The chemical problem on this HPt domain-containing protein from Gammaproteobacteria is a largely helical surface where hydrophobic side chains sit among acids, amides and histidines. An antibody Fv has to cover the greasy parts without leaving the polar groups buried and unpaired. Nothing here has been made or tested, so structures and binding outcomes alike are computed.

Target: MANSAVTPTLDIQMLAHLEKTVGHEIIQFVIQQFLEYAPQQLQALQNSLKNSDLETLSQQAHQFKGESLQIGANQLGSLCDQLENFAEAGQLEAASAHLVKLEPEILRLKAALSQVNNDD

Starting Fv: VH: QVQLQQPGAELVKPGTSMKLSCKASGYDFPLFSTHWVKQRPGQGLEWIGMILVLIGSRKYNENFKSKATLTVDKSSSTAYMQFSSLTSEDSAVYYCVRILFSERKGKIGSPYWGQGTTLTVSS VL: DIVLTQSPASLAVSLGQRATISCRASESILRKHENYLHWYQQKPGQPPKLLIFRASDLASGIPVRFSGSGSRTDFTLTINPVEADDVATYYCHQNLATPPTFGSGTKLEIK

The two are predicted to dock like this:
């Protein structure tokens, strides 16, 4: 049986390294802000898609990708990257089908981040 | 290649408001937090606060919440710190500092400091 | 706020000798086996430059004559041997808690 690489929901090692370098409470603030604003980011993507505004959708996906990657949310970042690519290619149907994957991943990420915070 | 450009000096009168700028280049500005640090002779270094460039969220040292407002203009890659009603206690060098959150290779770089703006508040 | 107390406030050292600078934190800054204590060098007219991070790790490009030690609340920066280029003010810095704080500084001079 062949093993395949899976993009992790959260790169725990990277996040621990950032915490040690940037600062513990500063990283906790970053995590808190990300979790607080993620629903608004998702809704903004949904609204742009509903309006067929692919230019805005691409910009929002790019921003959410950056926010995700800065805390080690590699899978969410990958989904946002793919969404950005569909939007830039003008592929409305593909973007719509792909966007539905974001909310389940945000929920998985929220659980993973909560576990890291609770290790205090 | 990475640069944080700050005006070298500003001379202002007490009671005015002003905005210090910090123009970033050589990196993807939205992917980093920007911090501000005050340095007075004999008082050392004080962290003022930070802004998360992508979200716009701010966190302040309690001592500076009523004095400073941090903002960004993403289109010009410029961070700002706006002062309310300046006094002589605000005379200091002000640094903007880039903190690198994430590199894909897991490498975390040192904080990058601007050259600082010397603010003089004098009658 | 976590207060960092440096000593001495100033230090005069002959070229080639050892300089030792102390930093005491008002509470432990150790978390998960790491000390959130860093050392900066600031030369006149320049911004601070990172020397040591996490108490004892050398920053990129910093000569090995700089070293850091200590844990929890008591930390030491050692410069051995002191060179003319080391004339500067040295600050300890903690980033465990917000606000991140700095020590009051130690000015190193050549005697």
């Amino acid at each position: 049986m062949a093993n395949s690489a899976v993009t992790p929901t959260l790169d725990i090692q990277m996040l621990a390294h950032l915490e040690k370098t940037v600062g513990h409470e500063i990283i906790q603030f970053v995590i808190q802000q990300f979790l607080e604003y993620a629903p608004q980011q998702l809704q903004a993507l949904q609204n742009s898609l509903k309006n067929s505004d692919l230019e805005t959708l691409s910009q929002q996906a790019h921003q959410f990708k950056g926010e995700s990657l800065q805390i080690g949310a590699n899978q969410l970042g990958s989904l946002c990257d793919q969404l950005e690519n569909f939007a830039e290619a003008g592929q409305l149907e593909a973007a719509s089908a792909h966007l539905v994957k974001l909310e389940p991943e945000i929920l998985r990420l929220k659980a993973a981040l909560s576990q890291v915070n609770n290790d205090d | 290649q990475v640069q944080l450009q700050q005006p070298g000096a500003e001379l202002v009168k007490p009671g005015t408001s002003m905005k210090l700028s910090c123009k970033a280049s050589g990196y993807d500005f939205p992917l980093f937090s920007t911090h501000w640090v005050k340095q007075r002779p004999g008082q050392g270094l004080e962290w003022i606060g930070m802004i998360l460039v992508l979200i716009g969220s701010r966190k302040y040292n309690e001592n500076f919440k009523s004095k400073a407002t941090l903002t960004v203009d993403k289109s010009s890659s410029t961070a700002y710190m706006q002062f309310s009603s300046l006094t002589s206690e605000d005379s200091a060098v002000y640094y903007c500092v880039r903190i690198l959150f994430s590199e894909r290779k897991g490498k975390i770089g040192s904080p990058y400091w601007g050259q600082g703006t010397t603010l003089t508040v004098s009658s | 706020d976590i207060v960092l107390t440096q000593s001495p406030a100033s230090l005069a050292v002959s070229l080639g000798q050892r300089a030792t600078i102390s930093c005491r934190a008002s509470e432990s800054i150790l978390r998960k086996h790491e000390n959130y204590l860093h050392w900066y060098q600031q030369k006149p007219g320049q911004p601070p430059k990172l020397l040591i991070f996490r108490a004892s790790d050398l920053a990129s490009g910093i000569p090995v004559r700089f070293s850091g030690s200590g844990s929890r609340t008591d930390f030491t920066l050692t410069i051995n041997p002191v060179e003319a280029d080391d004339v500067a003010t040295y600050y300890c810095h903690q980033n465990l808690a917000t606000p991140p704080t700095f020590g009051s500084g130690t000015k190193l001079e050549i005697k």

Numbering is sequential along each chain. Binder residues are labelled VH or VL, and unlabelled residues belong to the target. Each step is built on and compared with the baseline, the best design so far.

## Step 1: VL Y36W/L96G/T98R

VL Tyr36 lies against Glu19, Lys20, Gly23 and His24. In CDR-L3, VL Leu96 touches His24 and pairs backbones with Glu25, which VL Thr98 also hydrogen bonds. The predicted result is a large loss of binding. No reliable pose emerges, so there are no new contacts to interpret and no single substitution to blame.

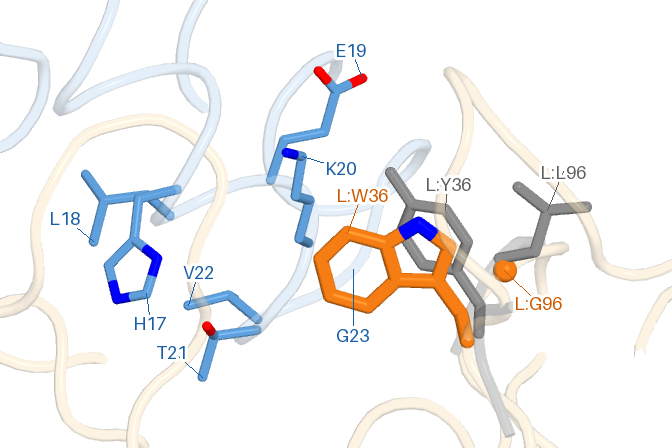
VL Y36W/L96G, laid onto the earlier pose near Glu19, Lys20 and Gly23, with old side chains gray, new ones orange and target residues blue. Dashes in these pictures mark polar contacts in a single prediction; only those that persist from model to model count as bonds in the text.

## Step 2: VH L100I, VL R31S/T98N

VH Leu100 grazes Leu18 and Val22, VL Arg31 hydrogen bonds His24 and forms a salt bridge with Asp120, and VL Thr98 holds Glu25. Following these substitutions, predicted binding is sharply reduced. Again the pose is too uncertain to read. Both variants so far replace VL Thr98, which makes it a suspect.

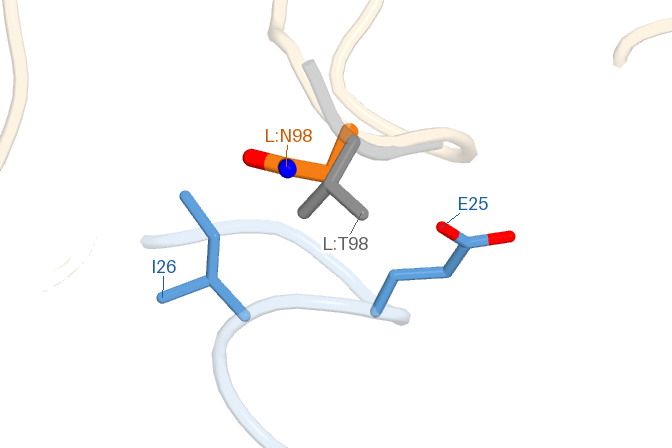
VL T98N beside Glu25 and Ile26.

## Step 3: VH L31Q/L54H/G106L, VL N95M

VH Leu31 touches Gly66, VH Leu54 covers Gln63, Gly66 and Glu67, and VH Gly106 has no steady partner. VL Asn95 touches Gly23 and hydrogen bonds the backbones of Thr21 and His24. Predicted affinity is neither gained nor lost, so the baseline stays.

VL Met95 trades those hydrogen bonds for packing on Val22 and Ile26, perhaps an even exchange. VH His54 keeps Gln63 and Glu67, while the other new residues contribute little contact.

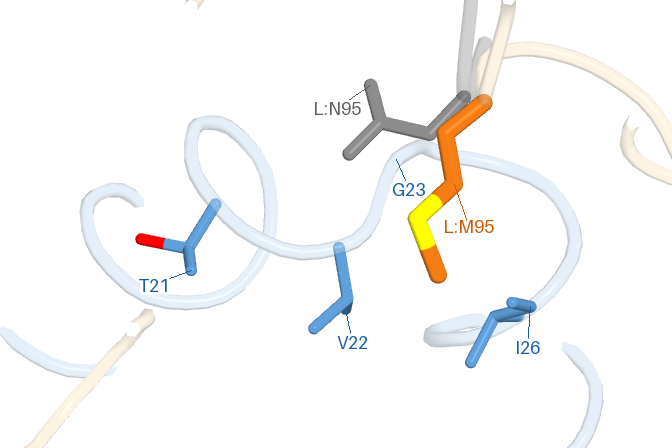
VL N95M among Thr21, Val22, Gly23 and Ile26.

## Step 4: VH I55Y

VH Ile55, in CDR-H2, rests on Gln33 and Tyr37. The modelled complex suggests that I55Y tightens binding, and it becomes the baseline.

VH Tyr55 keeps both partners, reaches Phe34 and Glu67, and hydrogen bonds the latter. Tyrosine probably suits this pocket because it offers a ring to the aromatic residues and a hydroxyl to the acid.

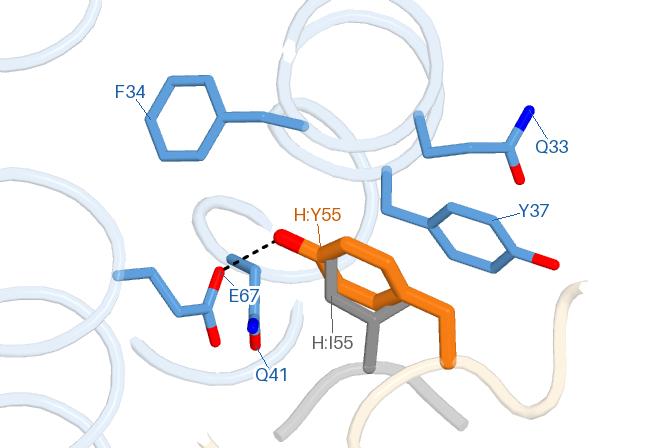
VH I55Y with Gln33, Phe34, Tyr37 and Glu67.

## Step 5: VL Y36V

In the new baseline, VL Tyr36 hydrogen bonds Glu19 and lies against it and His24. Y36V is predicted to make the binder less sticky and is dropped. Valine only brushes Lys20, apparently too short to span the gap the ring fills.

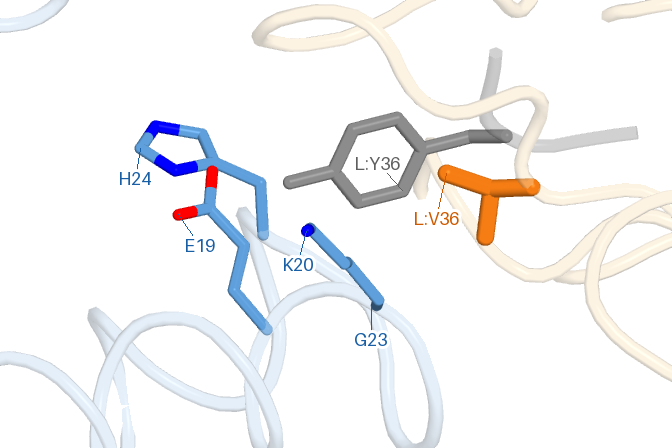
VL Y36V near Glu19, Lys20, Gly23 and His24.

## Step 6: VH L54I/S57E, VL N95Y/L96G

VH Leu54 touches Gln63 and Glu67, and VH Ser57 contacts Phe29 and hydrogen bonds Gln33. VL Asn95 and VL Leu96 bond to the backbone at Thr21, His24 and Glu25. With these substitutions, the modelled hold loosens greatly.

VH Ile54 adds Gly66 and VH Glu57 bonds to Tyr37, but VL Tyr95 only packs on Val22 and VL Gly96 hardly reaches Glu25. The lost CDR-L3 backbone pairing is a plausible cause, though no substitution is isolated.

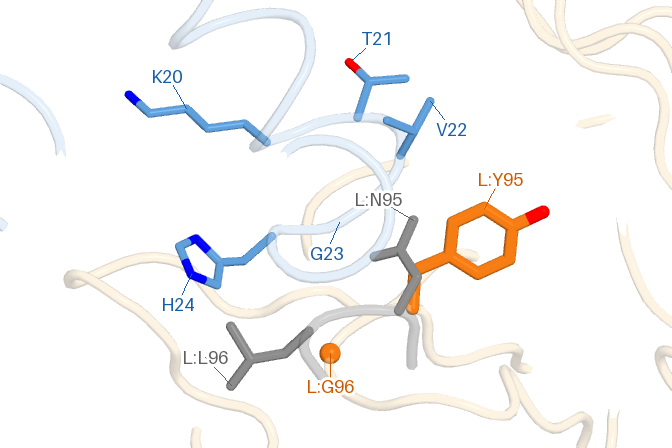
VL N95Y/L96G along Lys20 to His24.

## Step 7: VL L96F

VL Leu96 leans on His24 and pairs backbones with Glu25. The computed result for L96F is parity with the baseline, which is retained. The ring only skims those residues. Since the weaker contact costs little, leucine itself seems dispensable here.

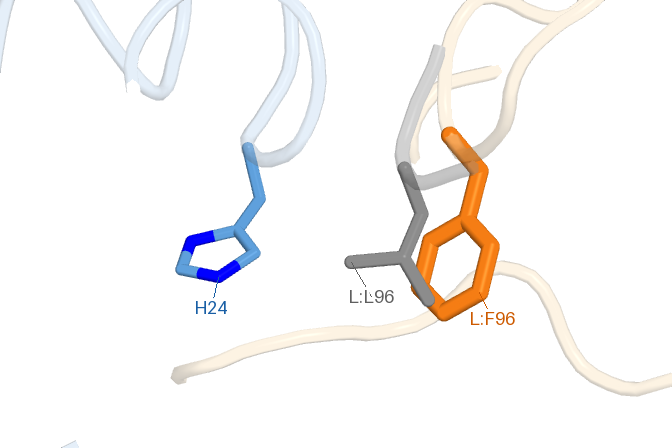
VL L96F next to His24.

## Step 8: VH L31K/F32W, VL Y36R

VH Leu31 touches Gly66 and bonds to Gln70 through its backbone, VH Phe32 grazes Gln70, and VL Tyr36 engages Glu19 and His24. Following these substitutions, predicted binding is reduced.

VH Lys31 keeps the backbone bond, and VH Trp32 still only grazes Gln70. VL Arg36 ends up against Lys20, a like charge, without pairing with Glu19. As in step 5, losing the tyrosine may explain the decline.

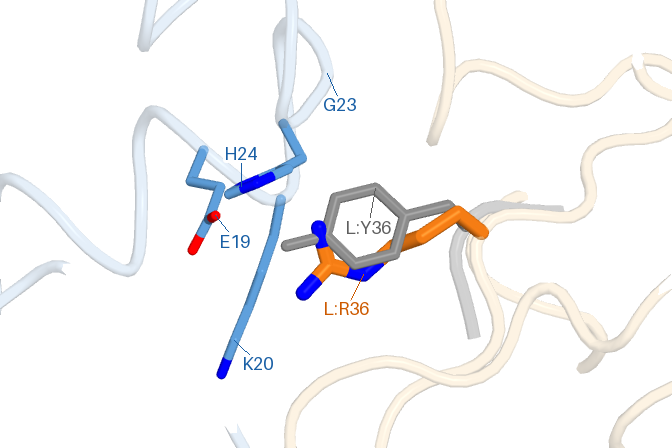
VL Y36R near Glu19, Lys20, Gly23 and His24.

## Step 9: VH L52G/L54I/Y55L/G109V

VH Leu52 covers Phe29, Val30 and Gln33, VH Leu54 touches Gln63 and Glu67, VH Tyr55 fills its aromatic pocket, and VH Gly109 grazes Thr21. Predicted affinity is about unchanged, and the baseline stands.

VH Gly52 loses its contacts, VH Ile54 meets Glu67 and Gln70, VH Leu55 keeps Phe34, Tyr37 and Glu67, and VH Val109 adds little. Meanwhile VH Phe32 settles onto Leu18, Val22 and Ile27, which may compensate for the losses.

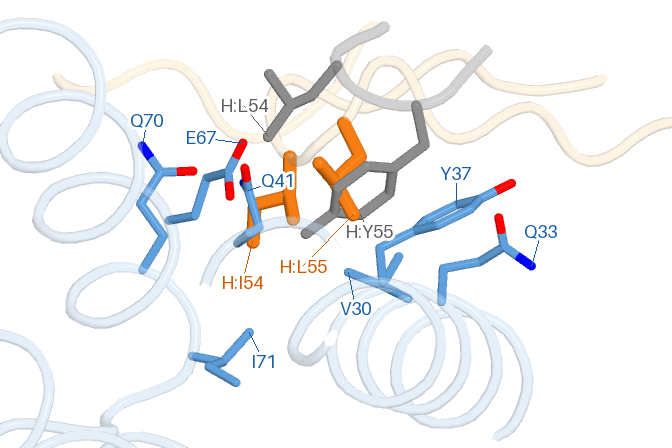
VH L54I/Y55L with Gln33, Tyr37, Glu67 and Gln70.

## Step 10: VL N95S

VL Asn95 bonds to the backbones of Thr21 and His24 and touches Gly23. The model suggests that N95S loosens binding, so asparagine stays.

Only the backbone pairing with His24 survives. Serine is probably too short to reach Thr21, and it offers none of the substitute packing that methionine does in step 3.

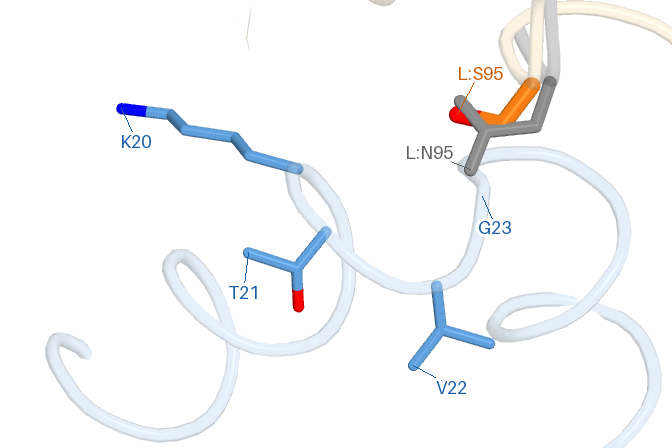
VL N95S near Lys20, Thr21, Val22 and Gly23.

## Step 11: VH L54F, VL R54H/L96F

VH Leu54 touches Gln63 and Glu67, VL Arg54 sits against the like-charged Lys20, and VL Leu96 contacts His24 and Glu25. Together the substitutions make the binder stickier in the prediction, and all three enter the baseline.

VH Phe54 spreads over Gln63, Gly66, Glu67 and Gln70, where glycine's missing side chain likely leaves room for a ring. VL His54 bonds to the Lys20 backbone and presumably eases the repulsion. VL Phe96 barely meets His24 and is neutral alone in step 7, so the other two are likelier contributors.

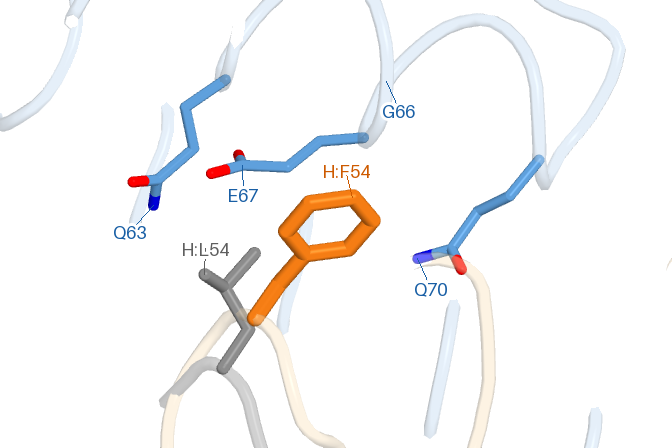
VH L54F over Gln63, Gly66, Glu67 and Gln70.

## Step 12: VH L31I/L52K, VL F96Y

VH Leu31 touches Gly66, VH Leu52 covers Phe29, Val30 and Gln33, and VL Phe96 skims His24. With these substitutions, the predicted hold loosens.

VH Ile31 adds Gln70, and VL Tyr96 recovers contact with His24 and Glu25. VH Lys52 leaves the hydrophobic patch for a salt bridge with Glu67 and a hydrogen bond to Gln70. However, VH Phe54 loses its packing on Glu67 and VH Tyr55 its bond to it, so the new salt bridge may cost more than it brings.

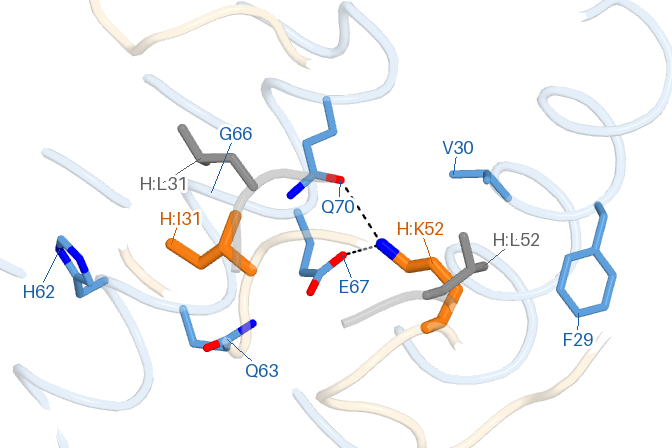
VH L31I/L52K with Phe29, Val30, Gly66, Glu67 and Gln70.

## Step 13: VL T98N

VL Thr98 packs against Glu25 and hydrogen bonds it through both backbone and side chain. As a result of T98N, much of the predicted affinity is lost.

Asparagine keeps the packing and backbone bond but not the side-chain bond. That modest difference hardly explains so large a drop, and threonine's compact, branched shape may also support the loop. This substitution could account for step 2 as well.

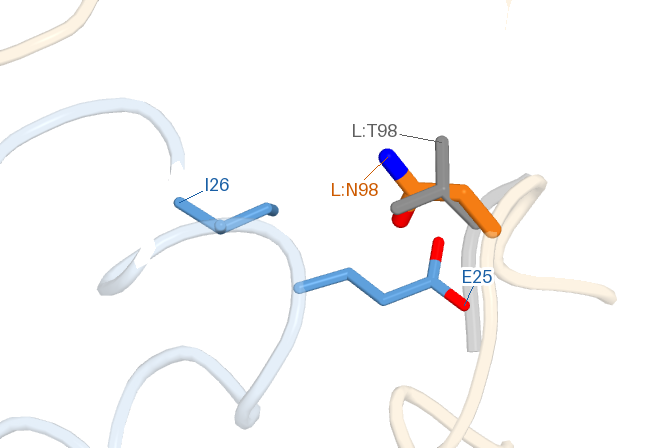
VL T98N alongside Glu25 and Ile26.

## Step 14: VH L31D/G106D/G109A, VL R31H

VH Leu31 touches Gly66, while VH Gly106 and VH Gly109 graze His17 and Thr21, respectively. VL Arg31 hydrogen bonds His24 and forms salt bridges with Glu19 and Asp120. The modelled complex suggests tighter binding, and all four substitutions are carried forward.

VH Asp31 bonds to Gln70 and VH Ala109 to His17 and Thr21, both through their backbones, while VH Asp106 finds no steady partner. VL His31 packs on His24 and Asp120 without the salt bridges. VH Phe32 gains Val30 and Gln70, and VL Lys32 bonds to the Val116 backbone. Better seating of the loops may explain the gain, but credit cannot be divided. VL Thr98 loses its side-chain bond to Glu25 here too, so that bond is probably not the whole story in step 13.

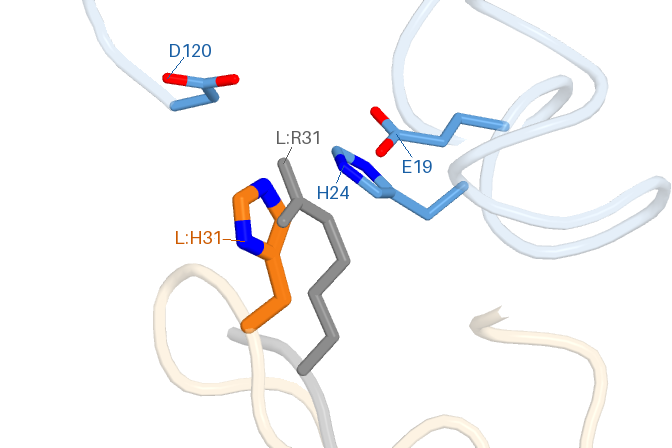
VL R31H with Glu19, His24 and Asp120.

## Step 15: VH L52F

VH Leu52 still covers Phe29, Val30 and Gln33. L52F is predicted to make the binder less sticky and is dropped. The ring keeps only Val30, and VH Met50 loses Ile26. Since glycine is tolerated in the step 9 combination, awkward bulk may matter more than the lost contacts.

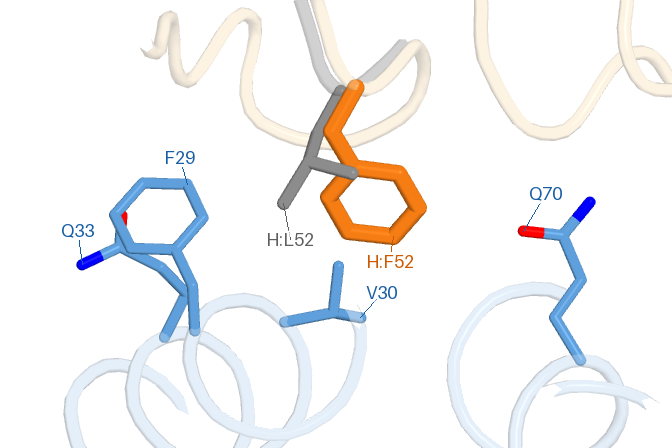
VH L52F near Phe29, Val30, Gln33 and Gln70.

## What the target wants

The best design comes from step 14 and is predicted to bind far better than the start, with a confidently modelled interface. It carries VH L31D/L54F/I55Y/G106D/G109A and VL R31H/R54H/L96F.

Final Fv: VH: QVQLQQPGAELVKPGTSMKLSCKASGYDFPDFSTHWVKQRPGQGLEWIGMILVFYGSRKYNENFKSKATLTVDKSSSTAYMQFSSLTSEDSAVYYCVRILFSERKDKIASPYWGQGTTLTVSS VL: DIVLTQSPASLAVSLGQRATISCRASESILHKHENYLHWYQQKPGQPPKLLIFHASDLASGIPVRFSGSGSRTDFTLTINPVEADDVATYYCHQNFATPPTFGSGTKLEIK

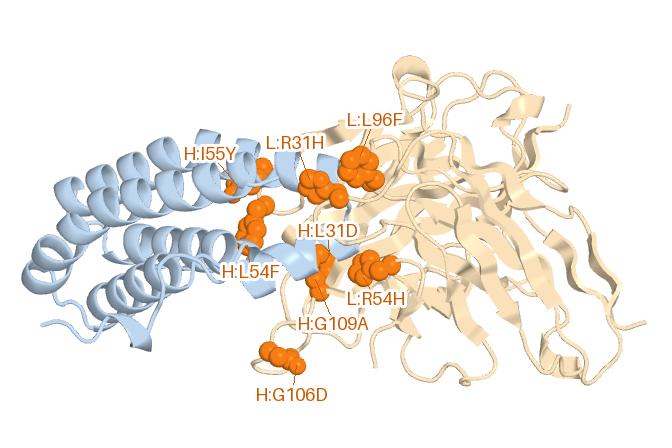
The whole final complex, with the target pale blue, the binder pale orange and side chains that differ from the start as orange spheres.

On VH, the predictions favor aromatic and hydrophobic coverage. Tyrosine at 55, against Gln33, Phe34, Tyr37 and Glu67, is the only gain isolated to one substitution. Phenylalanine at 54 fits over Gly66, VH Phe32 covers Leu18, Val22 and Val30, and leucine at 52 suits Phe29 and Val30.

On VL, they favor close polar fit along Glu19 to Glu25: tyrosine at 36, asparagine at 95 to reach the target backbone, and threonine at 98. Position 96 accepts leucine or phenylalanine. Histidines at 31 and 54 have support only in combination.

The predictions argue against replacing VL Thr98, shortening VL Tyr36 or VL Asn95, and putting phenylalanine at VH 52. More tentatively, avoid glycine at VL 96, positive charge beside Lys20, and salt bridges that displace existing packing.